The binder covers a patch of β-strands and an adjoining loop on a nuclear transport factor 2 family protein from Agromyces, a surface that mixes aromatic, acidic and basic side chains. The binder is a nanobody (VHH). All structures and binding effects described here are computed, and none has been measured.

Target sequence: MNRNSTTSEHPVVAKAMEAMAAHDARSLAALFADLGSVEDENERHIGARAIRRWFAATPPIEHELLREYAFGPEVELVARAHGDYPQSPLSFRYRFTIDGERIRTLRISLL

Starting binder sequence: QVQLQESGGGLVQAGGSLRLTCALSERTSSIIILGWFRQPPGKEREFVASLNAGDGSTHYTDSVKGRFTISRDNAENTLYLQMNSLKTEDTAVYYCAALAYDSDDDDYYVDYWGQGTQVTVSS

Computed backbone of the complex, before any changes:
Amino acid sequence: MNRNSTTSEHPVVAKAMEAMAAHDARSLAALFADLGSVEDENERHIGARAIRRWFAATPPIEHELLREYAFGPEVELVARAHGDYPQSPLSFRYRFTIDGERIRTLRISLL
Amino acid sequence: QVQLQESGGGLVQAGGSLRLTCALSERTSSIIILGWFRQPPGKEREFVASLNAGDGSTHYTDSVKGRFTISRDNAENTLYLQMNSLKTEDTAVYYCAALAYDSDDDDYYVDYWGQGTQVTVSS
Repeated sequence: MNRNSTTSEHPVVAKAMEAMAAHDARSLAALFADLGSVEDENERHIGARAIRRWFAATPPIEHELLREYAFGPEVELVARAHGDYPQSPLSFRYRFTIDGERIRTLRISLL
Repeated sequence: QVQLQESGGGLVQAGGSLRLTCALSERTSSIIILGWFRQPPGKEREFVASLNAGDGSTHYTDSVKGRFTISRDNAENTLYLQMNSLKTEDTAVYYCAALAYDSDDDDYYVDYWGQGTQVTVSS
């Protein structure tokens, strides 16, 4: 049992992962602050509409959470992603910056 | 392992300035994020400022934005918190903190904390 999950200190991160698992772009985008952004593949997607478009275009991926840490407003998750892409599975780093109860930024990079 | 030692706390009048210093000692660890937290009297420890060791980005809690500056001197392996325009509500024990990879567990992030230094701001 993983009681030491750092996402419990910032519940919005758990909600984001839940929305991603459900492939629910509307719910995911709603968790971001005004003009919040996602940076993925060196492209920035700013605001709710851009974030919805970005995530809706992403194929469903199953995540296996490997590690998670919180440090002030910063949360980092490392997850193994299983999906239809070259060299699956690959590990990705998800870096959240939290602003109150909302996500200011999410940066996704390959390990 | 990372060891952290704060200094520079003390008594200062409102409107004054202090610079906190955190000496870093790391052995077989890679620091990811450095930061300052504070614990005001009778309250829970709260975030003040952070500095990402990889890209240098900084973050501040709203109540200190424009007044406090976090910075790092890599040559002296030292983290600073410059505190200007101090207010009585800044009174707290200030802690230096680091998130790092421990050399004995490369897949494991560990939080390291200093002992704290008292800052008291009088009106």

In the starting model, binder residues I33, F37, S50, A97 and L99 surround target F71, while binder F47 lies against target G72 and P73. Binder L99 and Y109 meet target Y69. Binder H59 and Y109 hydrogen-bond to target E74 and E76, respectively, and binder D55 pairs with target R95. Each step mutates the parent sequence, meaning the best binder so far.

Step 1 introduces N52L/Y109N. In CDR2, N52 grazes target R95, while Y109 in CDR3 rests on target Y69 and hydrogen-bonds to E76. Against the parent sequence, the pair is predicted to leave binding about unchanged, and it is not kept. L52 meets target E74, and N109 retains the Y69 contact without the hydrogen bond, so a gain may offset a loss.

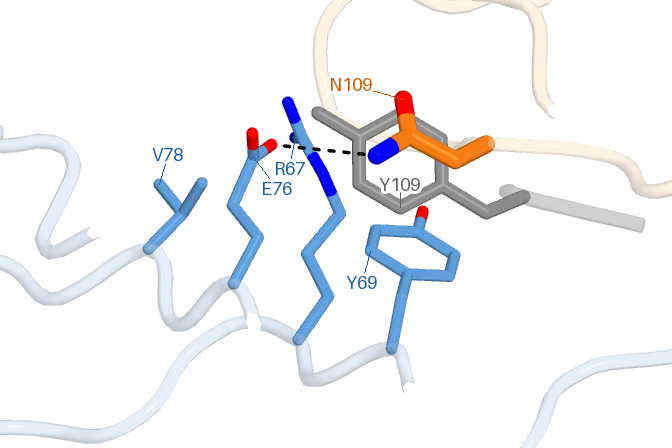
Y109N near target R67, Y69, E76 and V78, with the old side chain gray, the new one orange and target residues blue. Dashes in these pictures mark polar contacts in a single prediction; the text goes by what most predictions agree on, which may be fewer bonds.

Step 2, D55S/Y109E, replaces the CDR2 aspartate paired with target R95 and the tyrosine contacting target Y69 and E76. With these mutations, the modelled binder grips the target far worse. No reliable pose emerges, but removing a salt bridge and placing an acid near target E76 could both contribute.

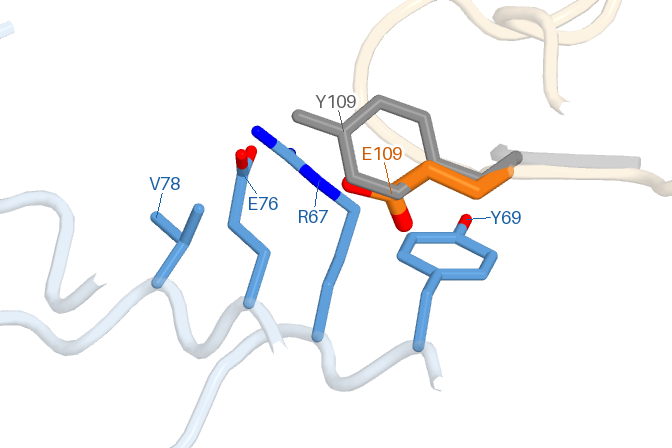
Y109E laid onto the parent's pose, near target R67, Y69, E76 and V78.

Step 3 makes Y101F/Y108G in CDR3, where Y101 brushes target R67 and Y108 has no lasting contact. Introducing them keeps predicted affinity about level, and the parent sequence stands. Neither new residue engages the target steadily, suggesting that these tyrosines contribute little here.

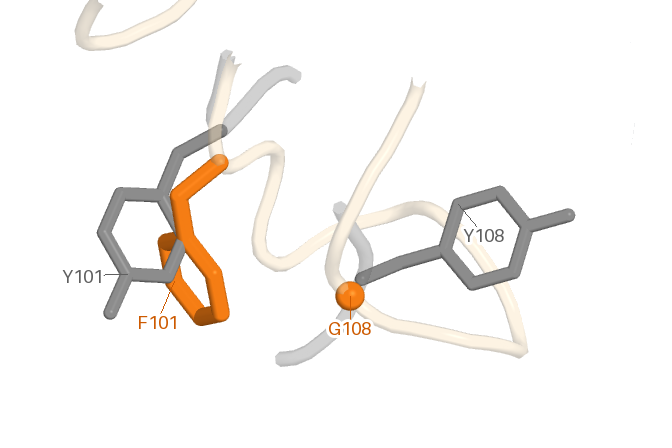
Y108G and Y101F, with the old binder laid onto the new pose and no target residue near enough to draw.

Step 4, L99R/D107I, changes the CDR3 leucine lying on target Y69 and F71 and an aspartate at the edge of target R67. The binder is expected to bind less tightly. Its placement is uncertain, although a long, charged arginine plausibly fits poorly where leucine sat against two rings.

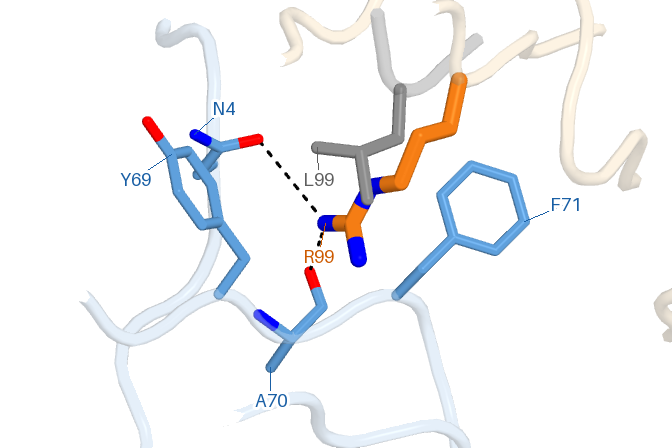
L99R near target Y69, A70 and F71.

Step 5 tests D55G/Y108D, altering the salt-bridge partner of target R95 and a tyrosine with no stable contact. The result is predicted to be a poorer binder than the parent sequence. The model gives no dependable pose, but loss of the D55 charge, shared with step 2, is a possible cause.

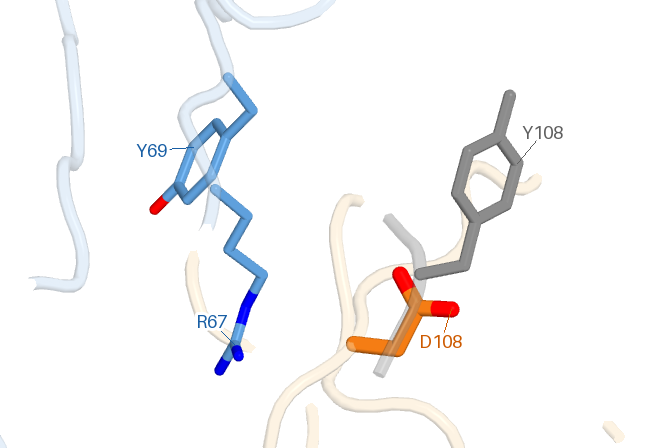
Y108D near target R67 and Y69.

In step 6, I33R/L99F replaces two residues on target F71: I33 in CDR1 also touches target E74, and L99 also touches target Y69. The computed grip on the target is far weaker. New contacts cannot be assigned with confidence, though two larger side chains may crowd the space around F71.

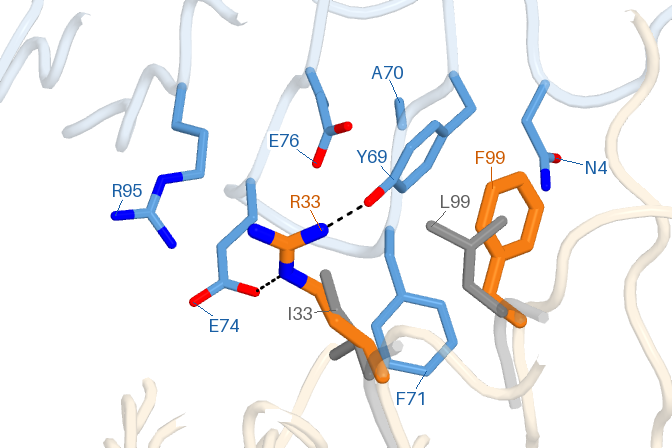
I33R and L99F near target Y69, F71, E74 and E76.

Step 7 introduces L34P/Y108W. L34 in CDR1 only skims target F71, and Y108 has no steady partner. The mutations sharply lower predicted affinity, leaving no trustworthy pose. Proline lacks a backbone NH and may distort the strand that positions binder I33, although an effect of the tryptophan cannot be excluded.

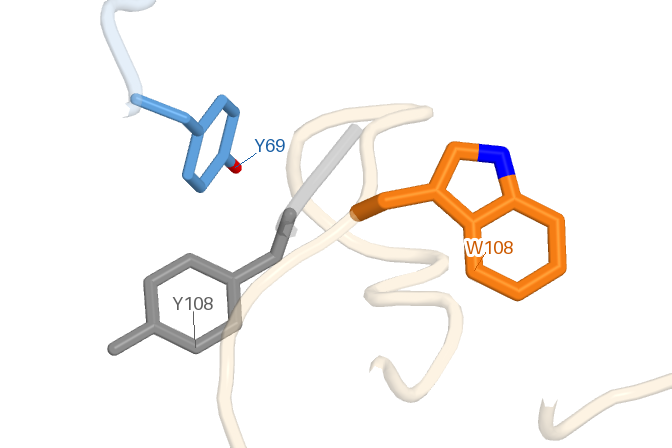
Y108W laid onto the parent's pose, near target Y69.

Step 8 makes S30N/N52Y. S30 in CDR1 has no persistent contact, and N52 lightly touches target R95. With this pair, the binder is expected to bind more tightly, and it becomes the parent sequence. Y52 lies against target E74 and R95 and hydrogen-bonds to E74, while binder Y108 and V110 gain contacts near the target's N-terminus. N30 remains unengaged, so tyrosine's longer reach is the likelier explanation, though it is not tested alone.

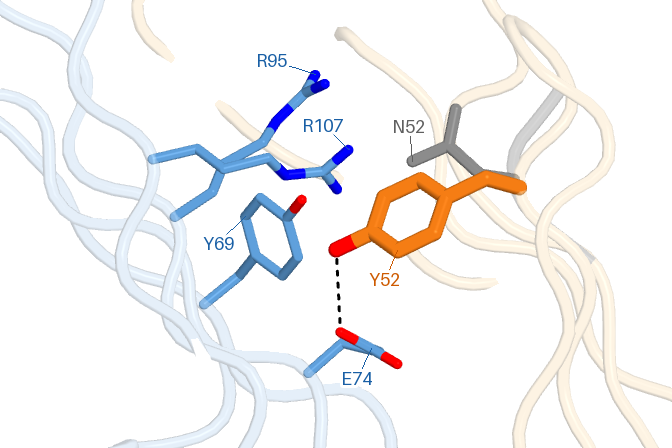
N52Y near target Y69, E74, R95 and R107.

Step 9, I33T/S50G, alters the isoleucine on target F71 and E74 and a CDR2 serine that now just reaches both. Against the parent sequence, it is predicted to give a much poorer binder. The pose is unresolved, but both mutations shrink side chains and may leave F71 less well covered.

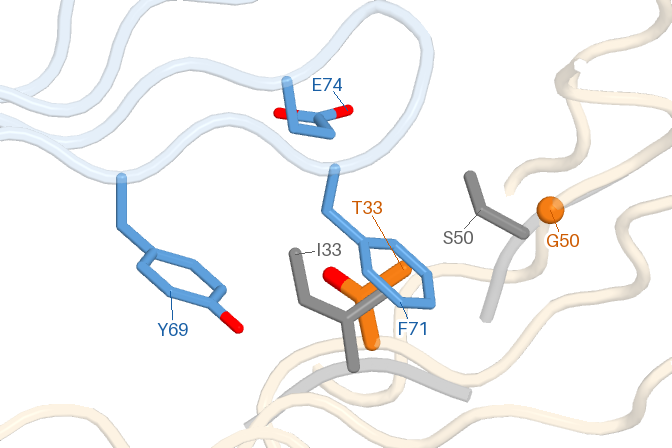
I33T and S50G near target Y69, F71 and E74.

Step 10 tests Y52L/D107V. Y52 engages target E74 and R95, and D107 now forms a salt bridge with target R67. In the model, this binder grips worse. L52 keeps only packing against E74, and V107 touches R67 without a complementary charge, so lost polar interactions probably matter.

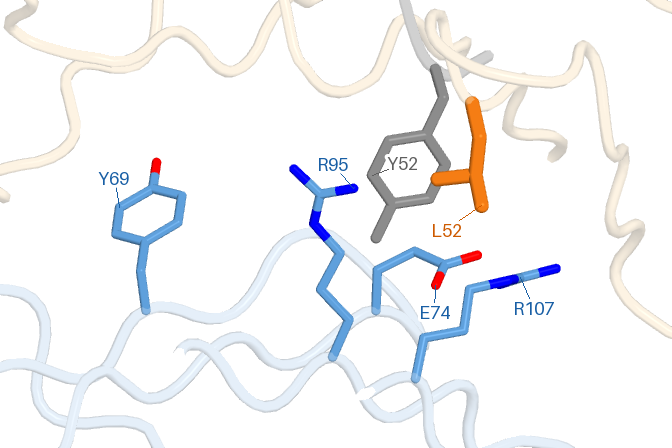
Y52L near target Y69, E74, R95 and R107.

Step 11 introduces S57I/Y101L. S57 in CDR2 has no regular partner, and Y101 grazes target R67. The pair raises predicted affinity and is carried forward. I57 now rests on target R107 and L101 on R67, possibly exploiting the nonpolar stems of these arginines. Elsewhere, binder D55 switches from target R107 to R95, binder D111 gains a hydrogen bond to target Y69, and binder Y52 loses its bond to target E74.

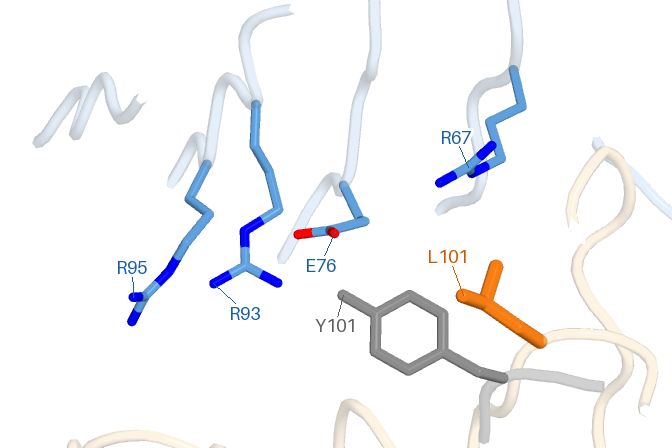
Y101L near target R67, E76, R93 and R95.

Step 12, S50A/L101F, changes a serine now hydrogen-bonded to target E74 and the leucine on target R67. Binding is expected to be less tight. F101 still meets R67, but A50 cannot form the hydrogen bond, binder D106 loses its backbone bond to R67, and binder D62 approaches the like-charged target D99. Any of these could contribute.

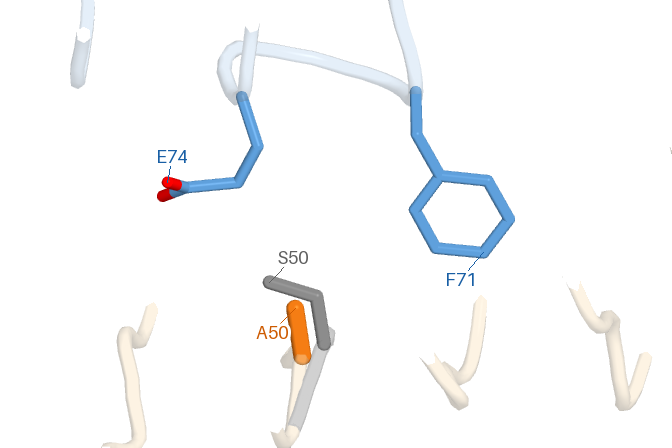
S50A near target F71 and E74.

Step 13 makes Y52N/L99A. Y52 contacts target E74 and R95 and now hydrogen-bonds to E76, while L99 spans target Y69 and F71. The predicted result is a far poorer binder than the parent sequence. N52 hardly reaches the target and A99 retains only F71, suggesting that the shorter side chains leave both sites underfilled.

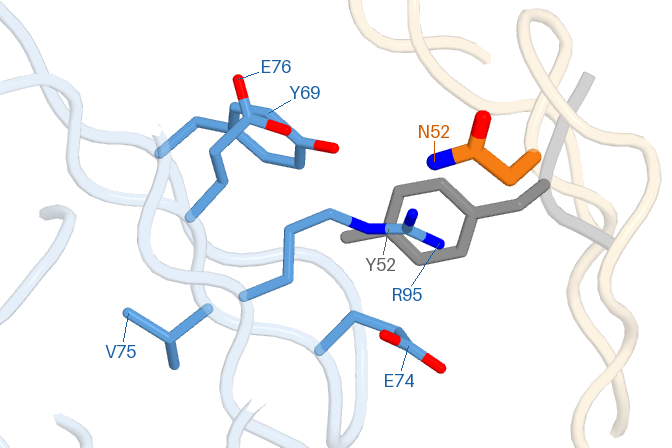
Y52N near target Y69, E74, E76 and R95.

In step 14, I33N/I57L replaces the isoleucines lying on target F71 and R107, respectively. The modelled grip is much worse. N33 still touches F71, but L57 largely slips off R107, and binder S50 and Y52 lose interactions with target E74. A polar amide is probably a poor substitute for hydrocarbon beside the phenyl ring.

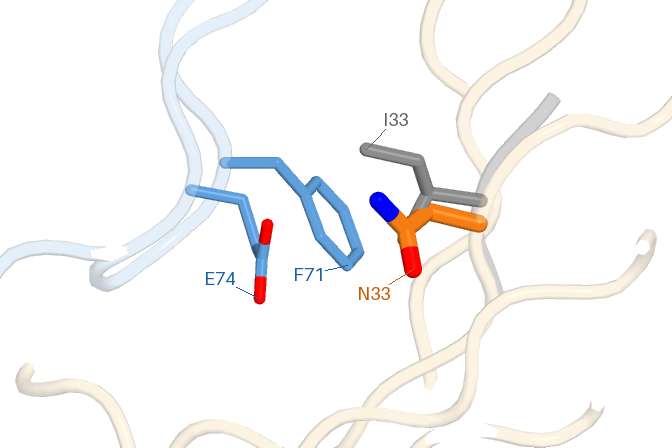
I33N near target F71 and E74.

Step 15, I33T/I57S, changes the same partners of target F71 and R107. Introducing it greatly lowers computed affinity. T33 stays on F71 and S57 hydrogen-bonds to target R95, while the same E74 interactions disappear. The new bond apparently cannot make up for reduced nonpolar packing.

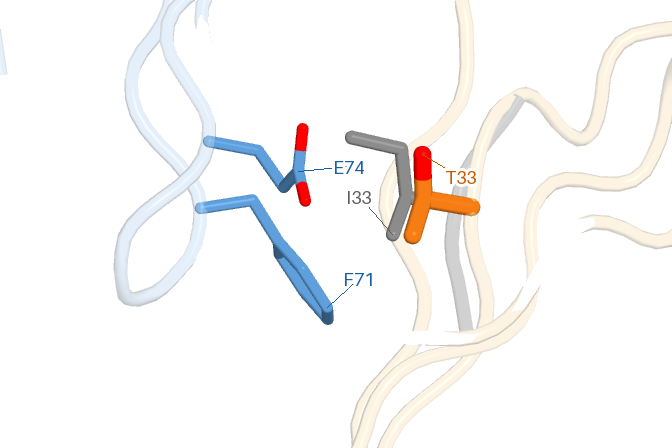
I33T near target F71 and E74.

Step 16 tests L99D/D106N. L99 lies on target Y69 and F71, and D106 in CDR3 makes a backbone hydrogen bond with target R67. The binder is expected to bind less tightly. Binder D99 keeps only F71, and N106 scarcely meets R67. Burying a carboxylate beside aromatic rings is likely to be costly.

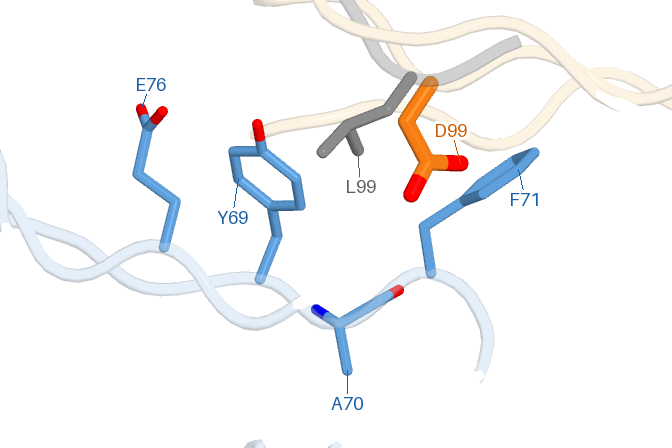
L99D near target Y69, A70, F71 and E76.

Step 17 introduces I32V/L99V. I32 in CDR1 brushes target E76, and L99 contacts target Y69 and F71. Against the parent sequence, this is predicted to make a better binder, and both mutations are kept. V99 holds both rings, while binder V32 and I33 gain contact with Y69. The compact valines may let the loops settle around that ring, outweighing the hydrogen bonds lost by binder S50 and D106.

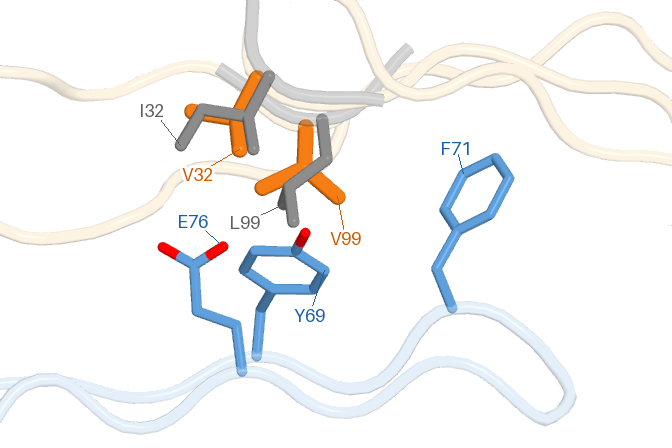
L99V and I32V near target Y69, F71 and E76.

Step 18 makes Y52H/Y108R. Y52 hydrogen-bonds to target E76 and leans on R95, while Y108 skims target R67. The modelled binder grips about equally well, and the parent sequence is retained. H52 reproduces both interactions and R108 stays peripheral, suggesting that another polar ring can serve at position 52.

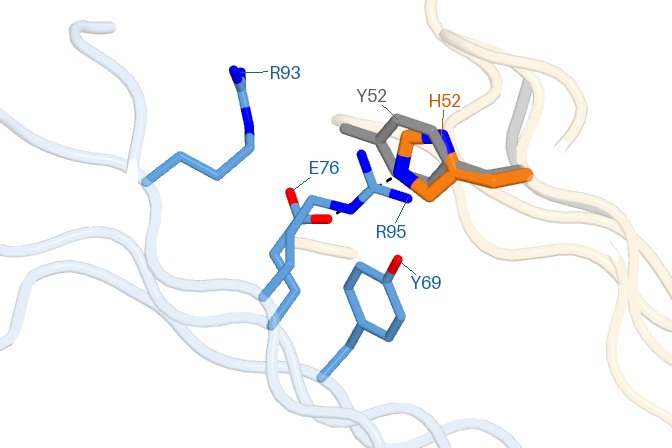
Y52H near target Y69, E76, R93 and R95.

Step 19 tests I33T/Y109R. I33 touches target Y69, F71 and E74, while Y109 lies along target R67, E68 and Y69 and hydrogen-bonds to R67 and E76. The mutations lower predicted affinity by a large margin, and no reliable pose is found. Threonine may weaken the aromatic packing, and arginine may be repelled by target R67.

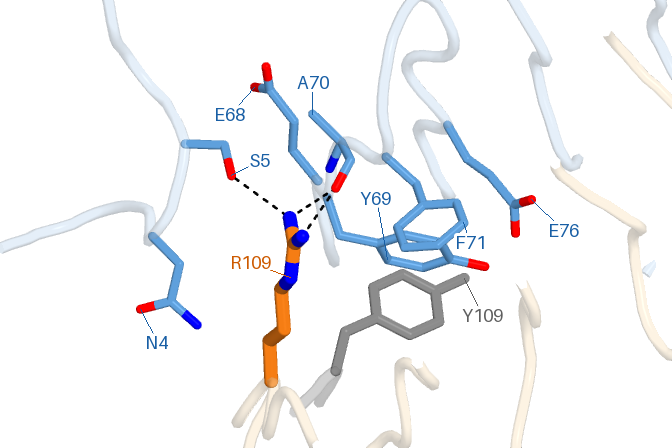
Y109R near target E68, Y69, F71 and E76.

The best design overall comes from step 17 and carries S30N/I32V/N52Y/S57I/L99V/Y101L. It is predicted to bind far better than the starting nanobody, with a confidently modelled interface.

Final binder sequence: QVQLQESGGGLVQAGGSLRLTCALSERTSNIVILGWFRQPPGKEREFVASLYAGDGITHYTDSVKGRFTISRDNAENTLYLQMNSLKTEDTAVYYCAAVALDSDDDDYYVDYWGQGTQVTVSS

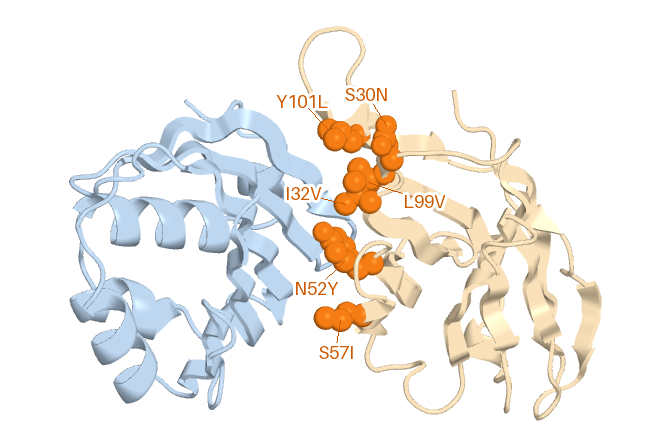
The whole final complex, with the target pale blue, the binder pale orange and side chains that differ from the start as orange spheres.

The predictions favor a closely fitted nonpolar surface over target Y69 and F71, although all mutations come in pairs and individual preferences are therefore inferred. On the binder, this means isoleucine at 33 and a medium-sized aliphatic residue at 99, with valines at 32 and 99 the best combination tried. Binder F37, F47 and A97 complete the cover of F71 but are never varied.

Around that center, the predictions favor binder residues that complement the target's charged side chains. These are a hydrogen-bonding ring, tyrosine or histidine, at 52 for target E76 and R95, aspartates at 55 and 107 for target R95 and R67, and isoleucine at 57 and leucine at 101 against target R107 and R67. Serine at 50 and tyrosine at 109 also remain in the best design, although asparagine at 109 is tolerated in one pairing. The models disfavor variants with polar or charged residues at 33, charged, bulky or very small residues at 99, either charge at 109, proline at 34, or no acid at 55.